Scientist: The target is a tail length tape measure protein, possibly just one domain of it: MVAKFTLKKNPTFKAKVSISRPGEEDGELEVTYRHLSQKQFQAISKPFQDKLAKLNEDEGDNQEEILYLMAGYIMDIAEGWELEDEFSHEVIVGMIGDYPRSFDAITSAYQREIWGLRQK

The starting design is an 87-residue minibinder: SELEAKFIDLEENVDEADEKADEIADFVMEALGEEDEDRRERAKFLILGSLISYLAYRLHARALGIPQEEIEERQEELRQEAIERLQ

The two are predicted to dock like this:
């Protein structure tokens, strides 16, 4: 089946993400990810990786900047979720701050789906 | 394992991440007997994504004051997850 050409037709996919919560049961979140080509992903990930490496050298007074960058990366790979909260940079910064494992859970689910393992 | 050692080497040499990720992708493709260039590029995608998770988590966890042993445990979990996906 050949999709019709449009100027905005970038597919997305959804995946459920389990996020650890200290002292509580894991929360489940459905995220809408962007279907990025490998080239598009590298264009996003390389600048992010470089900034993280620089922060790693500068010592630990950079928590707010770290959260800011991490939230931006999530917005680069995803465009929405099923929370009532707005999918926005500010809300995502708060989520990462409150739930330290949320960033790696969301990014790991993305990697799982991209490698070709799909939920049935 | 040799694959695990390569991931640790990548983590320790971030300034060479592109080269190290290529090395890991080549190793994985050879071990699987896989020659598909698209699949190799997807392996590299996953490897570099794994590095991002390690770096971001480490920086964030240190800033929160999470004990180093707990940080290392999570980093090991992330590394093993990536390795399992590549195999």
């Amino acid at each position: 089946m050949v999709a019709k050409f449009t100027l905005k037709k970038n597919p997305t996919f959804k995946a459920k993400v389990s996020i650890s919560r200290p002292g509580e049961e894991d929360g489940e979140l459905e995220v809408t990810y962007r279907h990025l080509s490998q080239k598009q992903f590298q264009a996003i990930s390389k600048p992010f990786q470089d900034k993280l490496a620089k922060l790693n050298e500068d010592e630990g007074d950079n928590q707010e900047e770290i959260l800011y960058l991490m939230a931006g990366y999530i917005m680069d790979i995803a465009e929405g979720w099923e929370l009532e909260d707005e999918f926005s940079h500010e809300v995502i910064v708060g989520m990462i701050g409150d739930y330290p494992r949320s960033f790696d859970a969301i990014t790991s689910a993305y990697q799982r789906e991209i490698w070709g393992l799909r939920q049935k | 394992s040799e694959l695990e050692a390569k991931f640790i080497d990548l983590e320790e040499n971030v300034d060479e991440a592109d080269e190290k990720a290529d090395e890991i992708a080549d190793f994985v493709m050879e071990a699987l007997g896989e020659e598909d260039e698209d699949r190799r590029e997807r392996a590299k995608f996953l490897i570099l994504g794994s590095l991002i998770s390690y770096l971001a988590y480490r920086l964030h966890a240190r800033a929160l004051g999470i004990p180093q042993e707990e940080i290392e445990e999570r980093q090991e979990e992330l590394r093993q997850e990536a390795i399992e996906r590549l195999q």

How does it sit?

Colleague: All the structures and binding outcomes here are computed, with nothing measured in an experiment. Binder helix 3 supplies most of the interface. Its R42 and L46 rest against target W115, F45 meets target Q38 and F41, and I52, A56, L59 and H60 line a largely hydrophobic surface. From helix 4, R74 and E77 form salt bridges with target D104 and R101, respectively.

Scientist: True or false: Y57R with R85W binds less tightly than the start.

Colleague: False; predicted binding is roughly equal. Binder Y57 only grazes the target, whereas R57 forms a salt bridge with target D104. Binder R85 sits by the like-charged target R112, while W85 lies against target W115 and Q119. Together they bring no net gain, so the start remains the current lead.

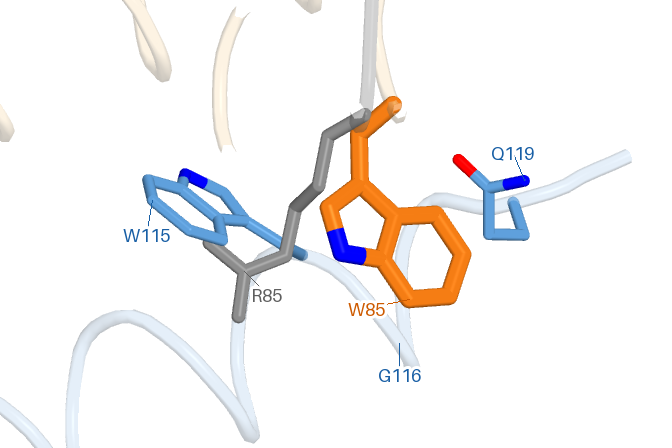
R85W near target W115, G116 and Q119, with the old side chain gray, the new one orange and target residues blue. Here and below, any dashes link polar atoms that lie close in one sampled model; the description keeps to bonds found in a majority of the models.

Scientist: Verdict on L86F?

Colleague: Neutral, as modelled. The leucine has no lasting contact; phenylalanine reaches target W115, but binder R85 stops packing against target R112.

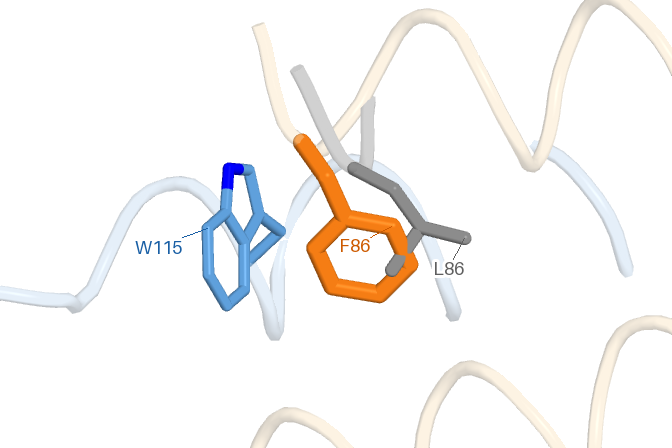
L86F beside target W115.

Scientist: Could you help me understand how A56K affects recognition?

Colleague: Predicted recognition suffers. Binder A56 nestles against target M70 and F103. The lysine variant cannot be placed reliably, so I can only infer that a long, charged side chain suits this greasy spot poorly.

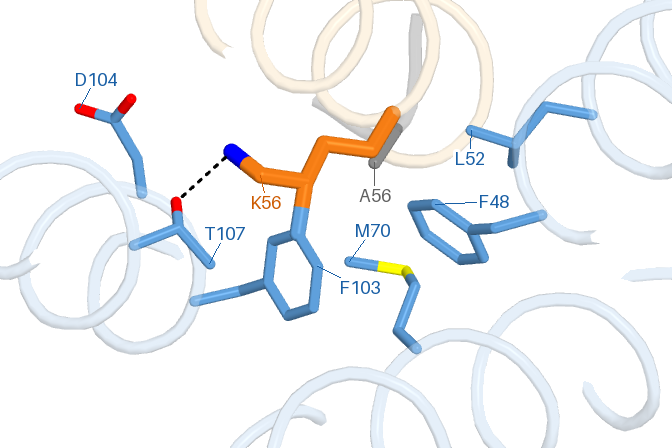
A56K with target F48, L52, M70 and F103.

Scientist: Can A43Y out-bind the current lead?

Colleague: No, the prediction is a tie. Alanine just brushes target W115, and the larger tyrosine reaches target L117 without evident benefit.

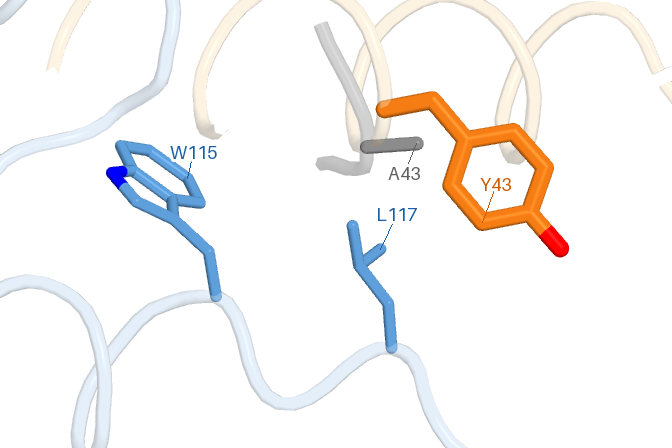
A43Y with target W115 and L117.

Scientist: Is the R42Q variant a weaker or stronger partner?

Colleague: Neither, by the prediction. Glutamine leans on target W115 as arginine does, suggesting that this contact needs no positive charge.

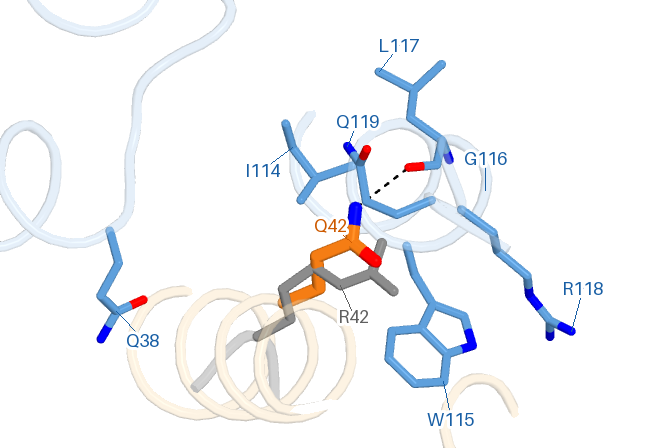
R42Q near target Q38, W115 and G116.

Scientist: True or false: R39L loosens binding.

Colleague: False; computed binding is about level. Arginine has no stable partner here, and although leucine adds a nonpolar contact with target W115, the design does not advance.

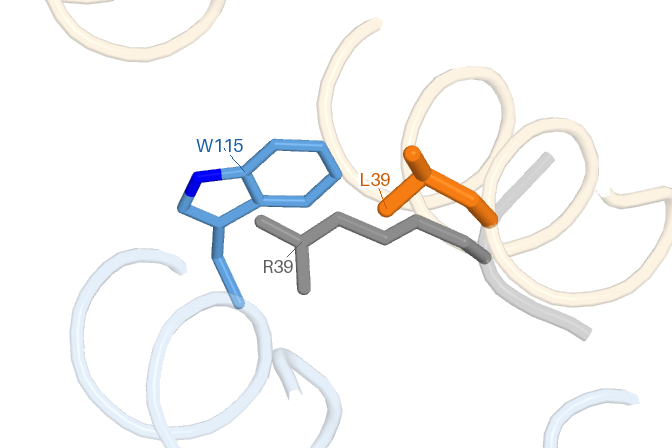
R39L beside target W115.

Scientist: Your verdict on R42K?

Colleague: Predicted to be neutral. Lysine keeps both the charge and the contact with target W115. Arginine, glutamine and lysine all offer methylene groups, which may be all that ring needs.

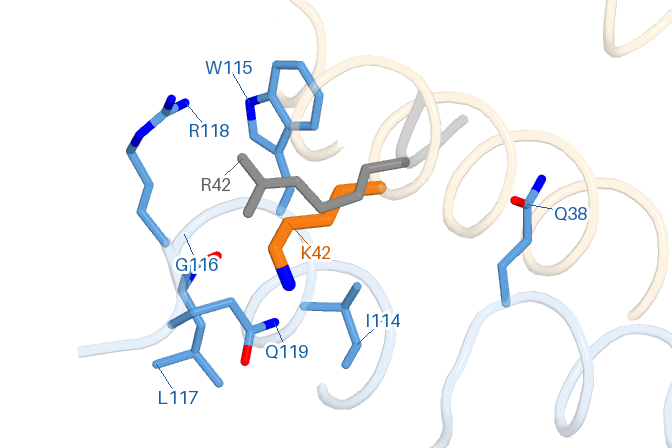
R42K near target Q38, W115 and G116.

Scientist: I wonder what F45S and L59W together do to recognition.

Colleague: It looks essentially the same in the model. Shrinking binder F45 to serine gives up target Q38, keeps F41 and picks up W115. Binder L59 touches target L52, L55, N56 and I66, while the bulkier tryptophan retains only L55 and I66. The effects of these changes cannot be separated.

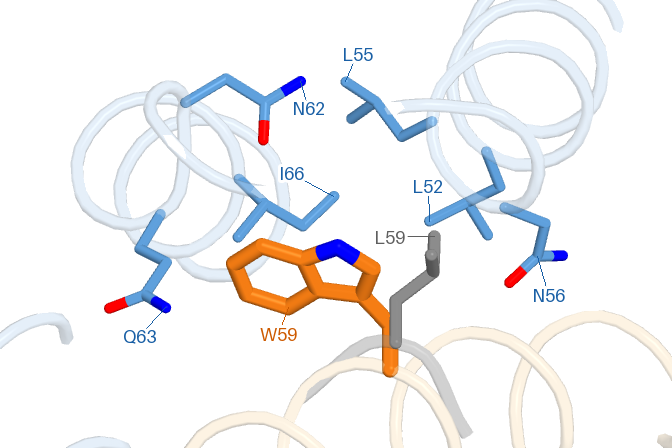
L59W among target L52, L55, N56 and I66.

Scientist: Can L78H beat the current lead?

Colleague: No, it is expected to tie. Histidine lies against target D104 like leucine and adds a hydrogen bond to it, while binder R74 loses its packing against target R101.

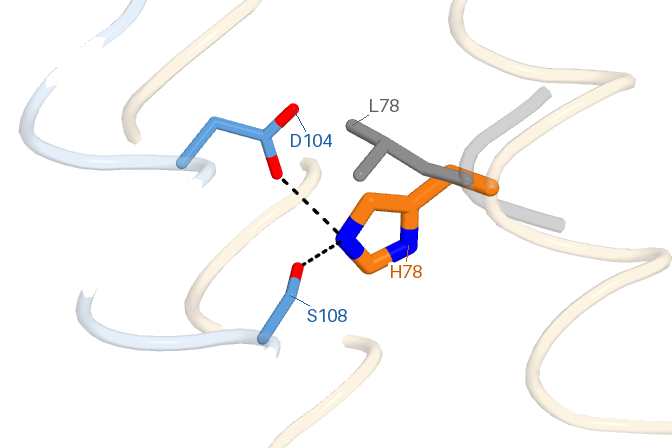
L78H with target D104 and S108.

Scientist: Does G49Q make a weaker or stronger partner?

Colleague: Apparently neither, as computed. Glycine hardly reaches target F41 and Q111; glutamine meets both and hydrogen-bonds to target Y73. Binder A56, R74 and L78 each lose packing, perhaps offsetting that. The start is still the current lead.

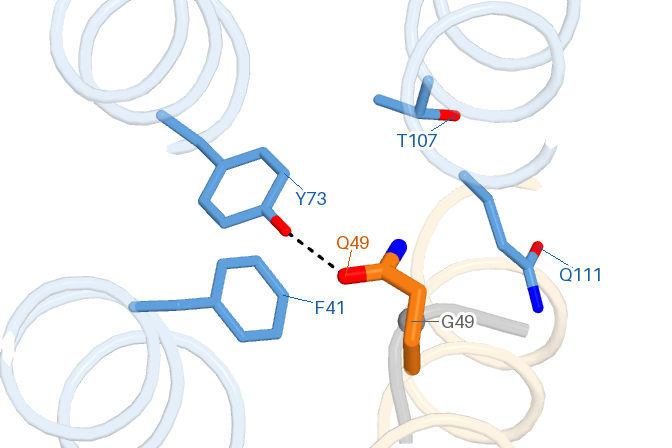
G49Q among target F41, Y73, T107 and Q111.

Scientist: True or false: the R39Y variant binds less tightly than the current lead.

Colleague: False; it is predicted to bind far more tightly, and the change is carried forward. Where arginine has no settled contact, tyrosine rests on target L117. Binder L46 gains target Q111, and the backbone of binder L55 hydrogen-bonds to target N56, though some contacts go, including the bond from binder S53 to target T107. Since leucine here is neutral, the aromatic ring's shape or reach may matter. Yet A43Y also touches target L117 without benefit, so that contact alone does not explain so large a gain.

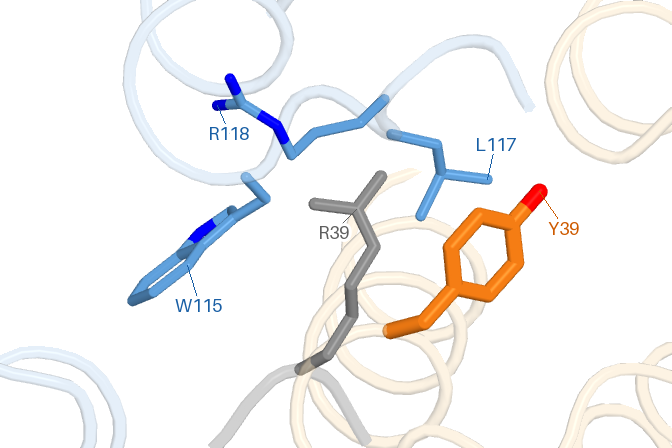
R39Y with target W115, L117 and R118.

Scientist: Verdict on adding S53N?

Colleague: Beneficial in the prediction, and it is kept. In the current lead, serine hydrogen-bonds to target D104. Asparagine bonds to target T107 and S108 instead. Its amide reaches farther and can both donate and accept hydrogen bonds, which plausibly suits those neighbouring hydroxyl-bearing residues.

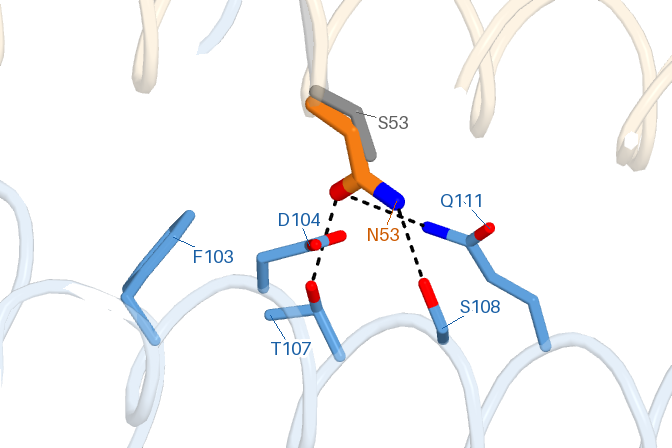
S53N near target D104, T107 and S108.

Scientist: Help me understand the effect of H60L on recognition.

Colleague: Modelled recognition improves, making this the current lead. Histidine sits among target L67, M70, I96 and P100; leucine keeps them all and adds I66. These are nonpolar residues, so a hydrocarbon side chain probably fits better than a polar ring. Nearby, binder L64 gains target Q63, and binder I66 gains target P100.

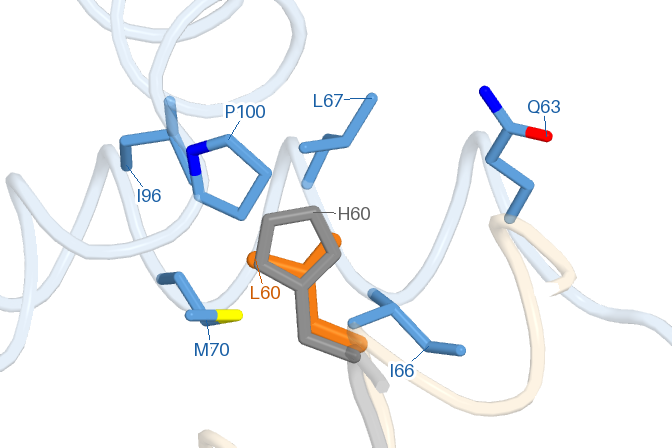
H60L among target I66, L67, M70, I96 and P100.

Scientist: Can L51M out-bind that design?

Colleague: No, it is predicted to fall short, so leucine stays. Leucine only skims target Q49, while methionine presses against it. Binder L55 now packs against target N56 but loses its backbone hydrogen bond to it, along with its contact with target A53. The longer side chain may unsettle that neighbouring patch.

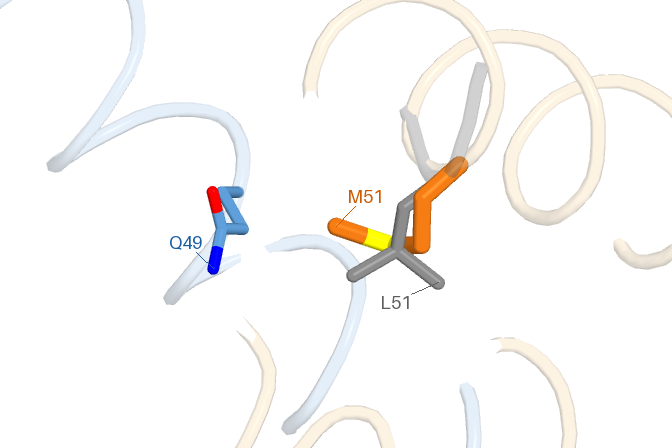
L51M beside target Q49.

Scientist: Is the D15F variant weaker or stronger?

Colleague: Neither, the model suggests, so it is left out. The aspartate, in a binder loop, makes no persistent contact. Phenylalanine reaches target A53 and E57, but a small side chain and a charged one may offer its ring little shelter.

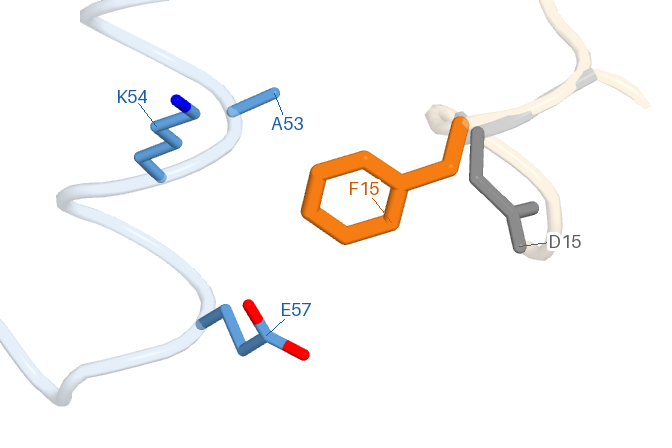
D15F with target A53, K54 and E57.

Scientist: True or false: E41Q with R85E weakens binding.

Colleague: False; predicted binding is tighter, and both changes are kept. Binder E41 scarcely meets target Q38, whereas Q41 settles against it. Binder E85 keeps the contact with target R112 while removing the pairing of like charges. That relief could help, but the step containing R85W also removes the pairing and only ties. Neither change can take the credit alone.

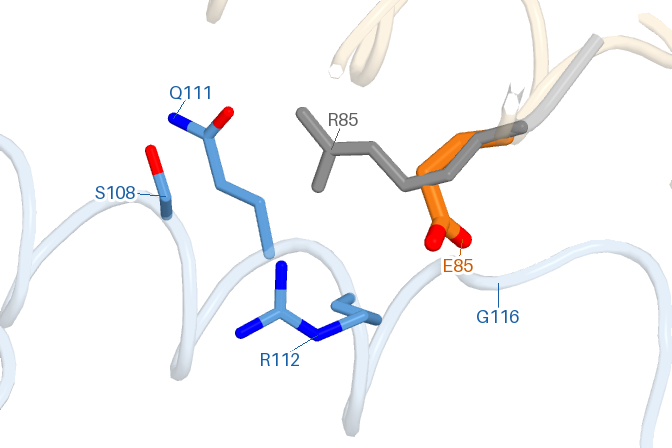
R85E near target S108, Q111 and R112.

Scientist: And the verdict on L64I?

Colleague: Neutral by prediction, so the current lead stands. Both isomers touch target P100. Isoleucine also meets target Q63, and binder A63 gains target D61, to no clear advantage.

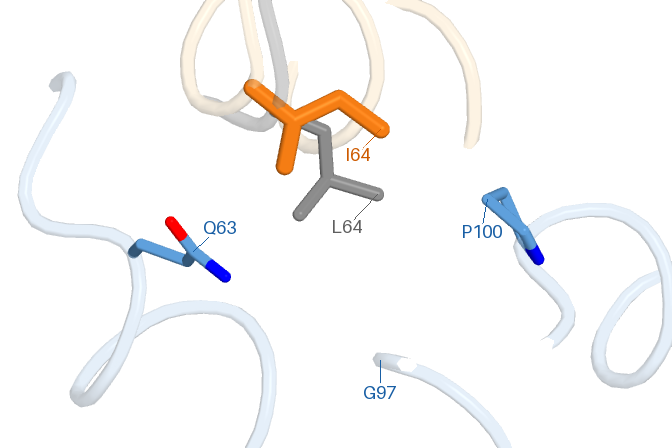
L64I with target Q63, G97 and P100.

Scientist: Which design comes out best overall?

Colleague: The one carrying R39Y, E41Q, S53N, H60L and R85E. It is predicted to bind far better than the start, with a confidently modelled interface: SELEAKFIDLEENVDEADEKADEIADFVMEALGEEDEDYRQRAKFLILGSLINYLAYRLLARALGIPQEEIEERQEELRQEAIEELQ

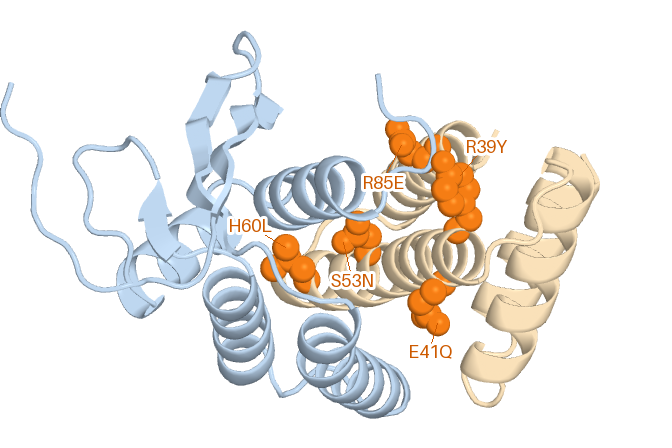
The whole final complex, with the target pale blue, the binder pale orange and side chains that differ from the start as orange spheres.

Scientist: So what does this target want from a binder?

Colleague: The predictions favor a mostly nonpolar face on helix 3. Binder F45 and L46 cover the area around target W115, while binder I52, L55, A56 and L59 gather around target L52. They favor alanine over lysine at binder position 56, leucine at 60 for the patch around target L67 and M70, and asparagine at 53 to hydrogen-bond with target T107 and S108. Tyrosine at 39 brings the largest predicted gain, although it is not among the final model's steady contacts.

On helix 4, the favored design keeps binder R74 and E77 paired with target D104 and R101. Glutamate at 85, facing target R112, is favored in combination with glutamine at 41 on helix 3. Binder positions 42, 64 and 78 tolerate the alternatives tried.

The predictions argue against a long, charged residue at 56 and methionine at 51. They also give little reason to add bulk merely to gain a contact, since new packing against target W115 repeatedly leaves expected binding where it is.